Nanobody design against ribonuclease P protein component 1

The target is ribonuclease P protein component 1 from Candidatus Woesearchaeota, a subunit of the enzyme that trims precursor tRNAs. The site is mostly a surface of strands, where hydrophobic side chains lie among charged ones, with helical residues alongside.

Target sequence: MSCNMPLVEQLLRGELIGLHARVVSSRNSYNAGIEGRVVYETRNTLTIQHGGREKRIIKKNCVLEFEFKNRRVIIKGDWLVARPEERTKSRVKLVK

Starting nanobody: EVQLVESGGGLVQAGGSLRLSCVASGITLSIDTNAWYRQPPGNERDWVATIIEGETFYADSVKGRFTVSRDNAKNTLYLQMNSLEPEDTATYYCWDQDYDIWGQGTLVTVSS

Co-folded model of the target and the binder:
């Protein structure tokens, strides 16, 4: 079967570590503009290596811009809230 | 054949308002995600506002002044810009995430 998932769903179910991400909007304004490679993930947070420092951001209430498969992908951070191992399984409920 | 066309840009004095339109043809604008970006003269393209499933998000520099909306019946994305400032001067581009296409841009110049 050919790939039939939309790119956004592929991102939401895939490994985020190693991807380039930018926080374009956040309820915590100090997080806006944080940009770099994702290096760690928990249920509620992403850690982004920004300018040689690791910045932990809360997934909820932010909008993230990823480089994924040579495309720009914008998602709500709220859609990423799950333990990494649960999020990458097809049975994790995702809110679009 | 497949394109986004921005319009509504122009010269406006500080404090003024403009409404930008982005009309899609050959595609249906995404019901999920559309966005506005802007490129100030001599600078990189920068995110302005996003609409995701009817929910809207804004860069801090434009919050409270700009409003993004989408009219599915007209296949059009809008950006209402109020209380314009000289730093809002830029070429404004619309973007559709599903098709990964950009419009040609519309120039907004805000004079002091």

Residues are numbered sequentially along each chain, not by an antibody scheme. None of these nanobodies has been made or assayed, so all structures and binding effects are predictions.

At the start, the nanobody's CDR2 meets target V63, K76 and W79, its CDR3 lies along target R71 to I74, and its framework reaches target V24, S25, E65 and R72. Each step mutates the parent sequence, meaning the best nanobody so far, and is compared with it.

Step 1, D32H in CDR1, is predicted to bind better. Neither side chain keeps a lasting contact with the target, so the effect may be indirect. In CDR2, E53 gains a salt bridge to target K76 and a hydrogen bond to target W79, and I52 reaches target I75, although a few contacts elsewhere lapse. D32H joins the parent sequence.

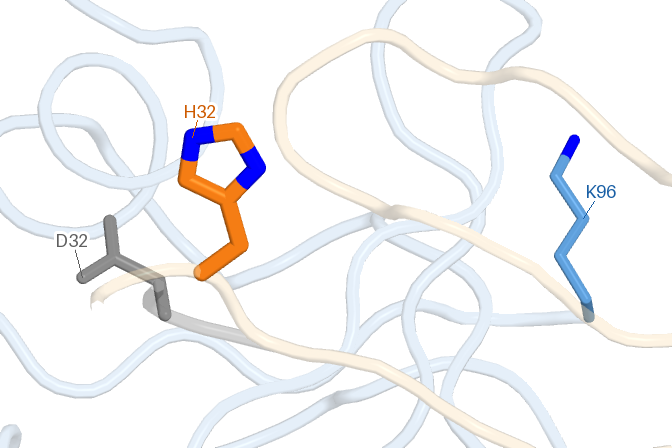
D32H near target K96, with the old side chain in gray, the new one in orange and target residues in blue. Each close-up shows one of several predicted models, with close polar atoms joined by dashes; some don't hold up in repeat predictions, and the text doesn't count them.

With I52H in CDR2, step 2 is predicted to bind worse. The isoleucine rests against target I75, K76 and W79. Histidine retains W79 but turns to target V8 and E9 as the pose shifts. The nanobody's E53 loses its salt bridge and ends up near the like-charged target E9, which probably adds to the cost.

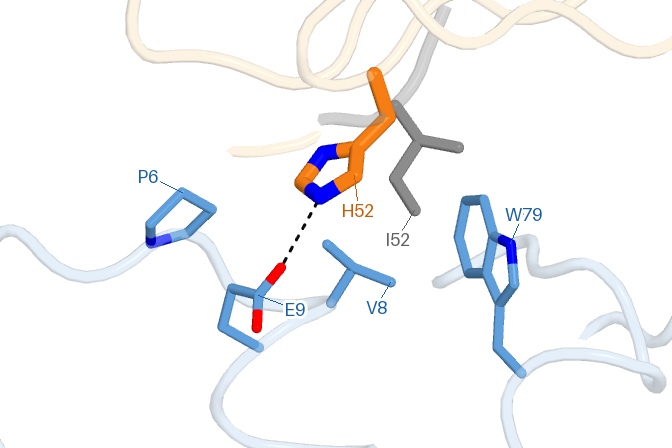
I52H with target P6, V8, E9 and W79, the old nanobody overlaid on the new pose.

Step 3, D98V in CDR3, leaves predicted binding about the same. The aspartate has no consistent partner, while valine touches target K96 and neighboring Q97 loses target V73. The trade seems to bring no net gain, and D98 stays.

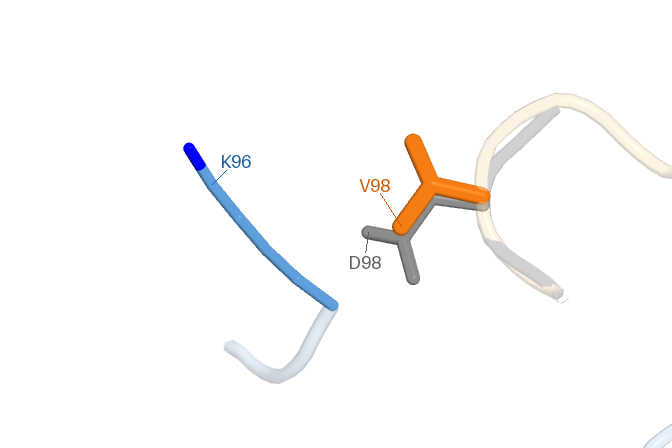
D98V beside target K96.

Step 4 combines F57Y and A59M in CDR2 and is predicted to bind better. Tyrosine keeps the phenylalanine's contact with target V63 and extends to target S25, which framework W47 gives up. Position 59 makes no regular contact as either residue. This step cannot divide the credit, and both mutations enter the parent sequence.

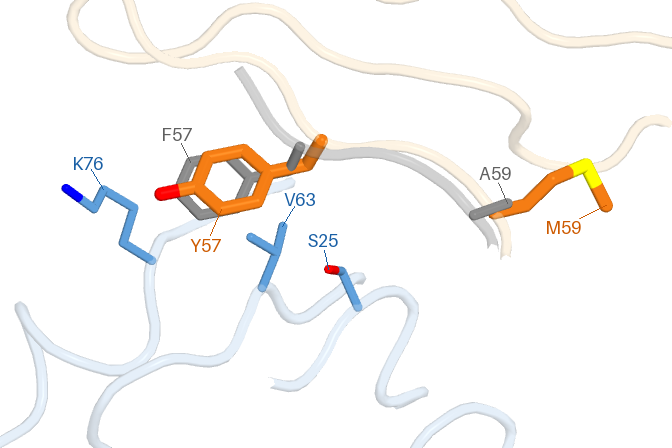
F57Y and A59M, shown with target S25, V63 and K76.

Y57H, in step 5, is predicted to bind about as well as the parent sequence. Histidine covers target S25 and V63 as tyrosine does and adds a hydrogen bond to S25. That bond may only replace one to water, and Y57 remains.

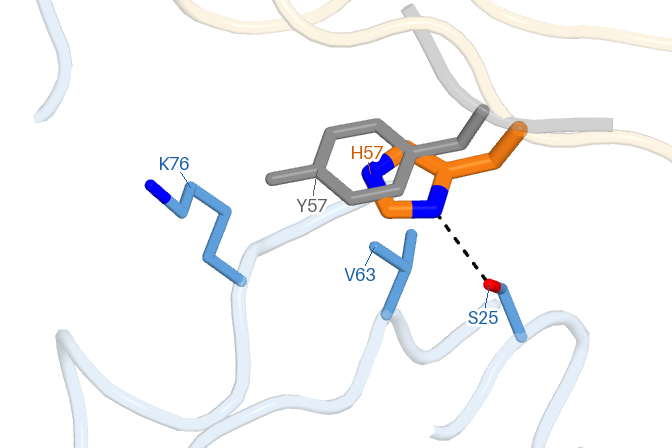
Y57H among target S25, V63 and K76.

Step 6 pairs I52L in CDR2 with D98Y in CDR3 and is predicted to bind worse. Leucine trades target I75 for V63, and tyrosine picks up target K96. Nearby, the nanobody loses the E53 hydrogen bond to target W79 and the E55 salt bridge to target K76. The altered branching at 52 may unsettle CDR2, but D98Y could contribute too.

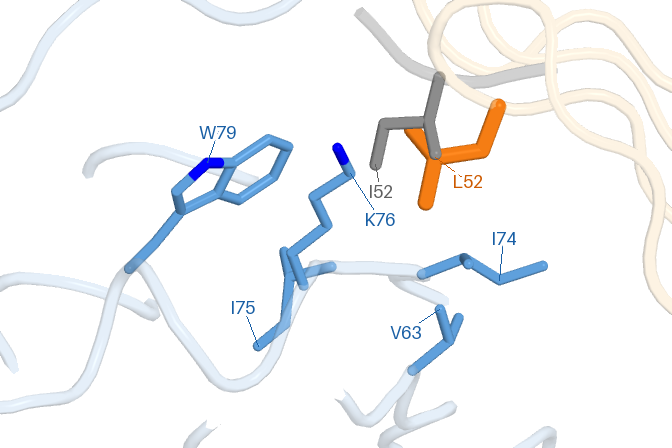
I52L with target V63, I74, I75, K76 and W79.

In step 7, A35L in CDR1 is predicted to bind much worse. Alanine only grazes target I74, whereas leucine presses against it. Meanwhile the nanobody's W95 loses target I74, W102 loses target R72, and I52 loses target I75. The added bulk appears to displace more useful packing than it supplies.

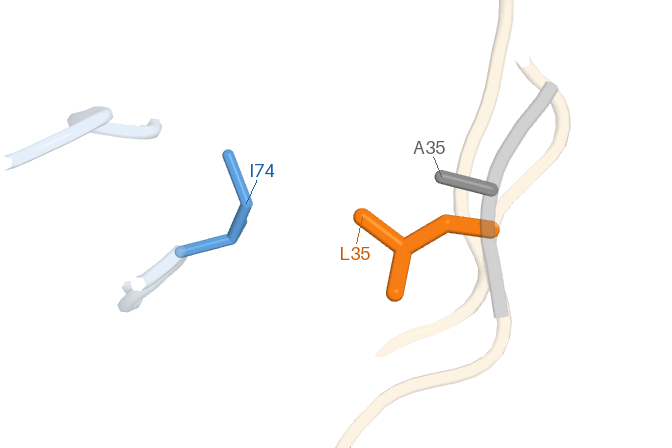
A35L next to target I74.

Step 8, the reversion Y57F, makes no appreciable difference to predicted binding. Phenylalanine holds target V63 and lets go of target S25, so the hydroxyl seems dispensable. This hints that A59M matters to the gain in step 4, though its contacts offer no explanation. The parent sequence keeps Y57.

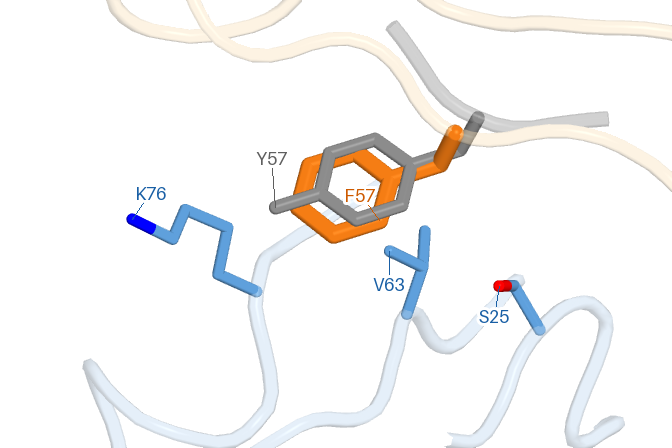
Y57F with target S25, V63 and K76.

For E53K in CDR2, step 9, predicted binding is essentially unchanged. The glutamate's salt bridge to target K76 and hydrogen bond to target W79 disappear, and lysine lies against target W79 and K96. The charge reversal may be tolerated because the nanobody's E55 still pairs with K76. E53 is retained.

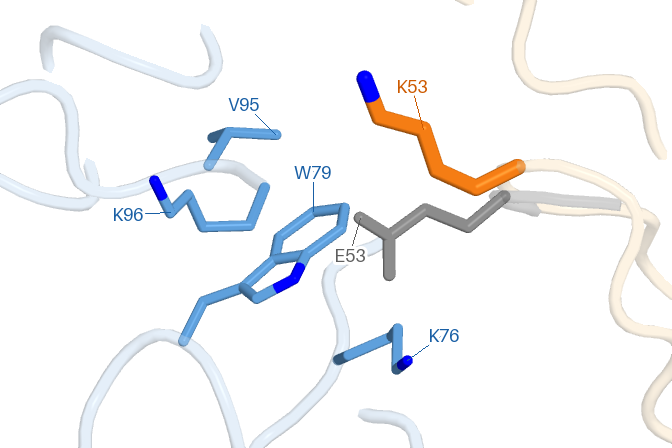
E53K near target K76, W79, V95 and K96.

Step 10 makes E55D in CDR2 and D100W in CDR3, and is predicted to bind far worse. The shorter acid at 55 preserves the salt bridge to target K76. Tryptophan lies against target R71 and R72 but cannot form the aspartate's salt bridge to R71. That loss is a plausible cause, although the mutations are not separated.

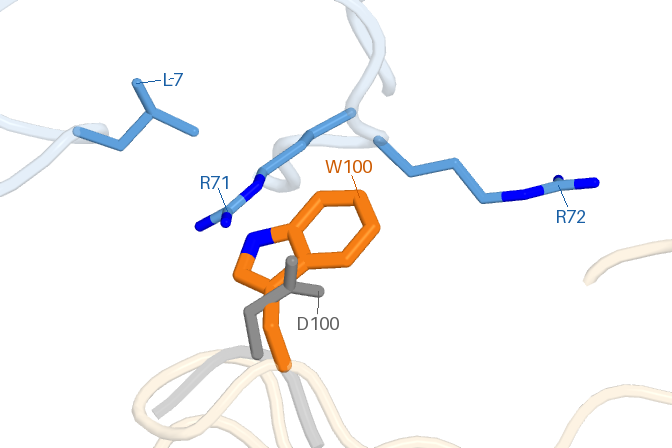
D100W with target L7, R71 and R72.

Together, E53K and E55F in step 11 are predicted to bind worse. Lysine only brushes target L94 and phenylalanine only brushes target K76, so neither salt bridge to K76 survives. A new hydrogen bond from the nanobody's Y57 to K76 apparently does not compensate. Since E53K alone is neutral, the result suggests that this lysine on the target needs at least one acidic partner.

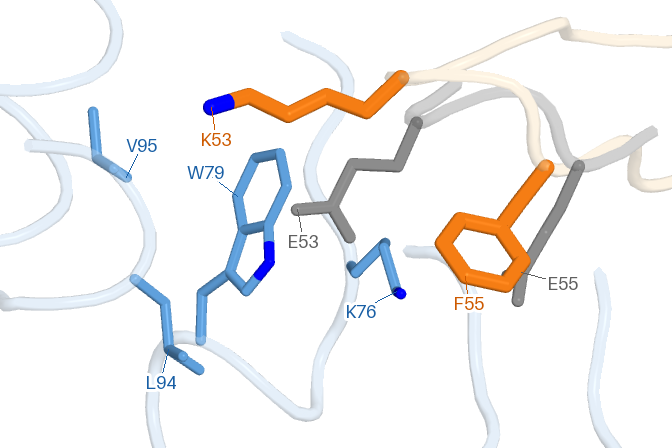
E53K and E55F with target K76, W79, L94 and V95.

Step 12, I52L in CDR2 with Q97V in CDR3, is predicted to bind much worse. No reliable pose emerges, so the new contacts are unknown. In the parent sequence, Q97 lies against target V8, V73 and I74 and hydrogen bonds to the I74 backbone. A valine side chain cannot make such a bond, though I52L may share the blame.

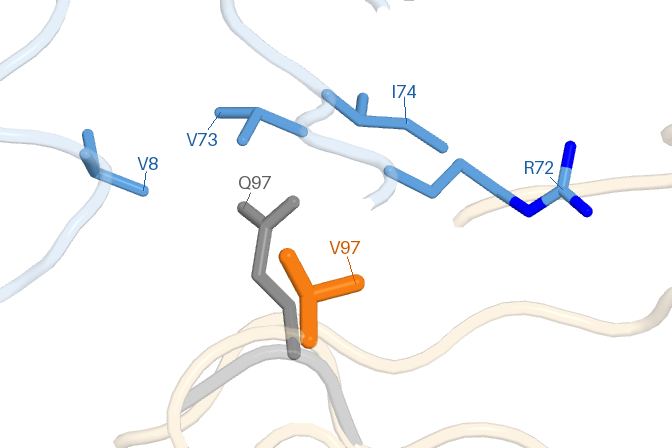
Q97V overlaid on the earlier pose, with target V8, R72, V73 and I74.

E53L in CDR2 and Q97Y in CDR3 make up step 13, which is predicted to bind far worse. The complex cannot be placed with confidence. Leucine removes the polar groups that engage target K76 and W79, and tyrosine puts a rigid ring where glutamine reaches the target backbone. Position 53 tolerates lysine, so suspicion leans toward Q97Y.

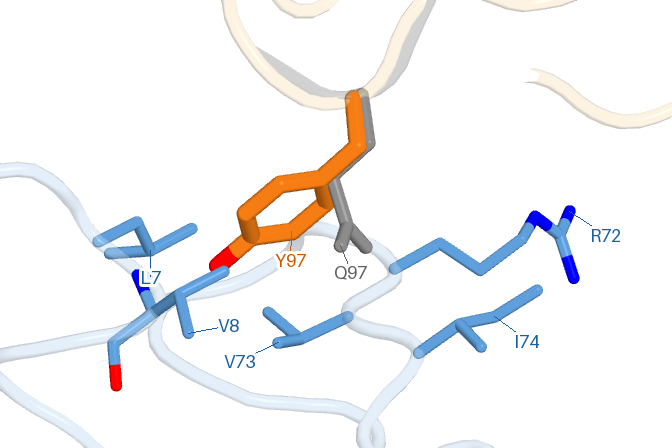
Q97Y superposed on the earlier pose, with target L7, V8, R72, V73 and I74.

Step 14 introduces Y58F in CDR2 and W95F in CDR3, and the pair is predicted to bind worse. Position 58 makes only glancing contact near target S25 either way. W95 covers target R72 and I74, while the smaller phenylalanine scarcely reaches R72. Lost packing at 95 is the more evident explanation, but it is not isolated.

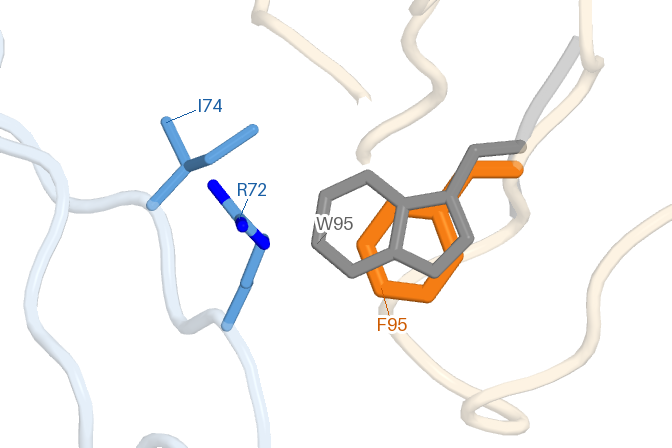
W95F beside target R72 and I74.

On its own, Q97R in step 15 is predicted to bind much worse. It yields no trustworthy pose. Arginine is longer than glutamine and brings positive charge toward an already basic target strand. Considering the valine and tyrosine variants as well, glutamine probably offers the particular length and amide group that suit the target I74 backbone.

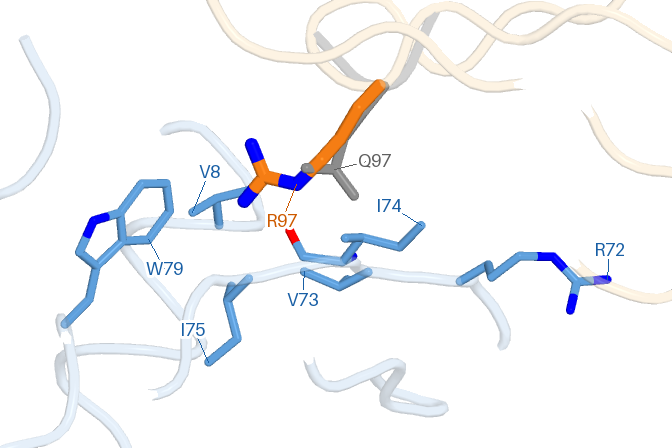
Q97R placed on the earlier pose, with target V8, R72, V73, I74, I75 and W79.

Step 16, with T50W in CDR2 and D100R in CDR3, is predicted to bind far worse. Its pose is too uncertain to read contacts from. Tryptophan adds bulk where threonine just skims target I74, and arginine replaces the salt bridge to target R71 with a like charge. Either could be disruptive.

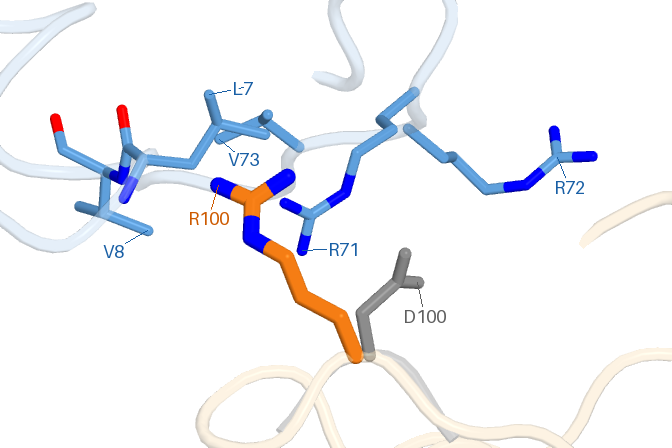
D100R overlaid on the earlier pose, with target L7, V8, R71, R72 and V73.

A35E in CDR1, step 17, is predicted to bind much worse. No dependable pose is found. Glutamate would put a charge beside the hydrophobic target I74, but uncharged leucine also fares badly here, so limited room is the simplest shared explanation.

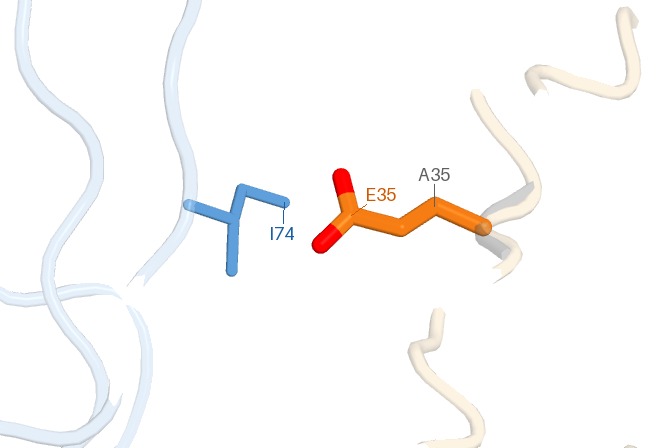
A35E superposed on the earlier pose beside target I74.

In step 18, Y57L and Y58F in CDR2 are predicted to bind far worse. Leucine keeps target V63 but loses target S25, and position 58 loses its faint contact. The E53 hydrogen bond to target W79 and the W102 contact with target R72 also go. Phenylalanine at 57 does without S25, so the missing ring is a likelier cause, unless Y58F is responsible.

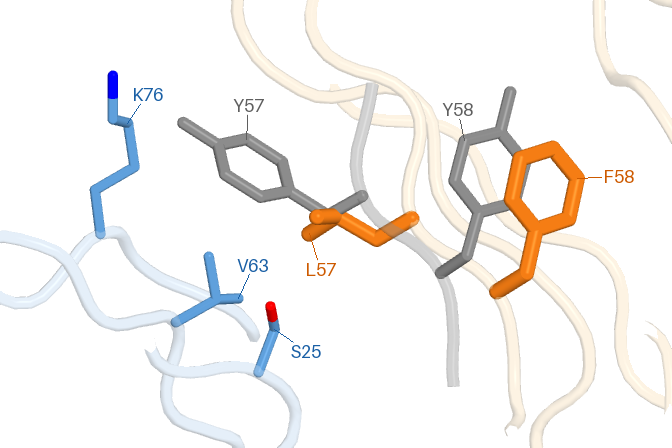
Y57L and Y58F with target S25, V63 and K76.

The best design is the parent sequence from step 4, carrying D32H, F57Y and A59M. It is predicted to bind far better than the starting nanobody, with moderate confidence in the modelled interface.

Final nanobody: EVQLVESGGGLVQAGGSLRLSCVASGITLSIHTNAWYRQPPGNERDWVATIIEGETYYMDSVKGRFTVSRDNAKNTLYLQMNSLEPEDTATYYCWDQDYDIWGQGTLVTVSS

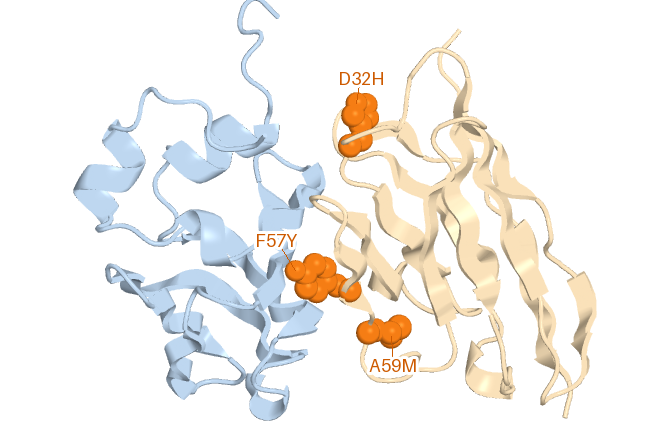
The whole final complex, with the target in pale blue, the nanobody in pale orange and side chains that differ from the start as orange spheres.

The predictions favor a nanobody that fits closely around target I74 and answers the basic residues on either side with acids. In CDR3, that means glutamine at 97 for the I74 backbone, probably tryptophan at 95 over target R72 and I74, and aspartate at 100 opposite target R71. In CDR2, they favor isoleucine at 52 against target I75, K76 and W79, an acid at 53 or 55 for target K76, and an aromatic ring at 57 over target V63. H32 and M59 are worth keeping despite their lack of steady contact. Framework Y37, D46, W47 and W102 complete the modelled interface at target E65, R22, V24 and R72 respectively, but are never varied. The changes to avoid are enlarging A35, replacing Q97 or I52, and stripping target K76 or R71 of acidic partners.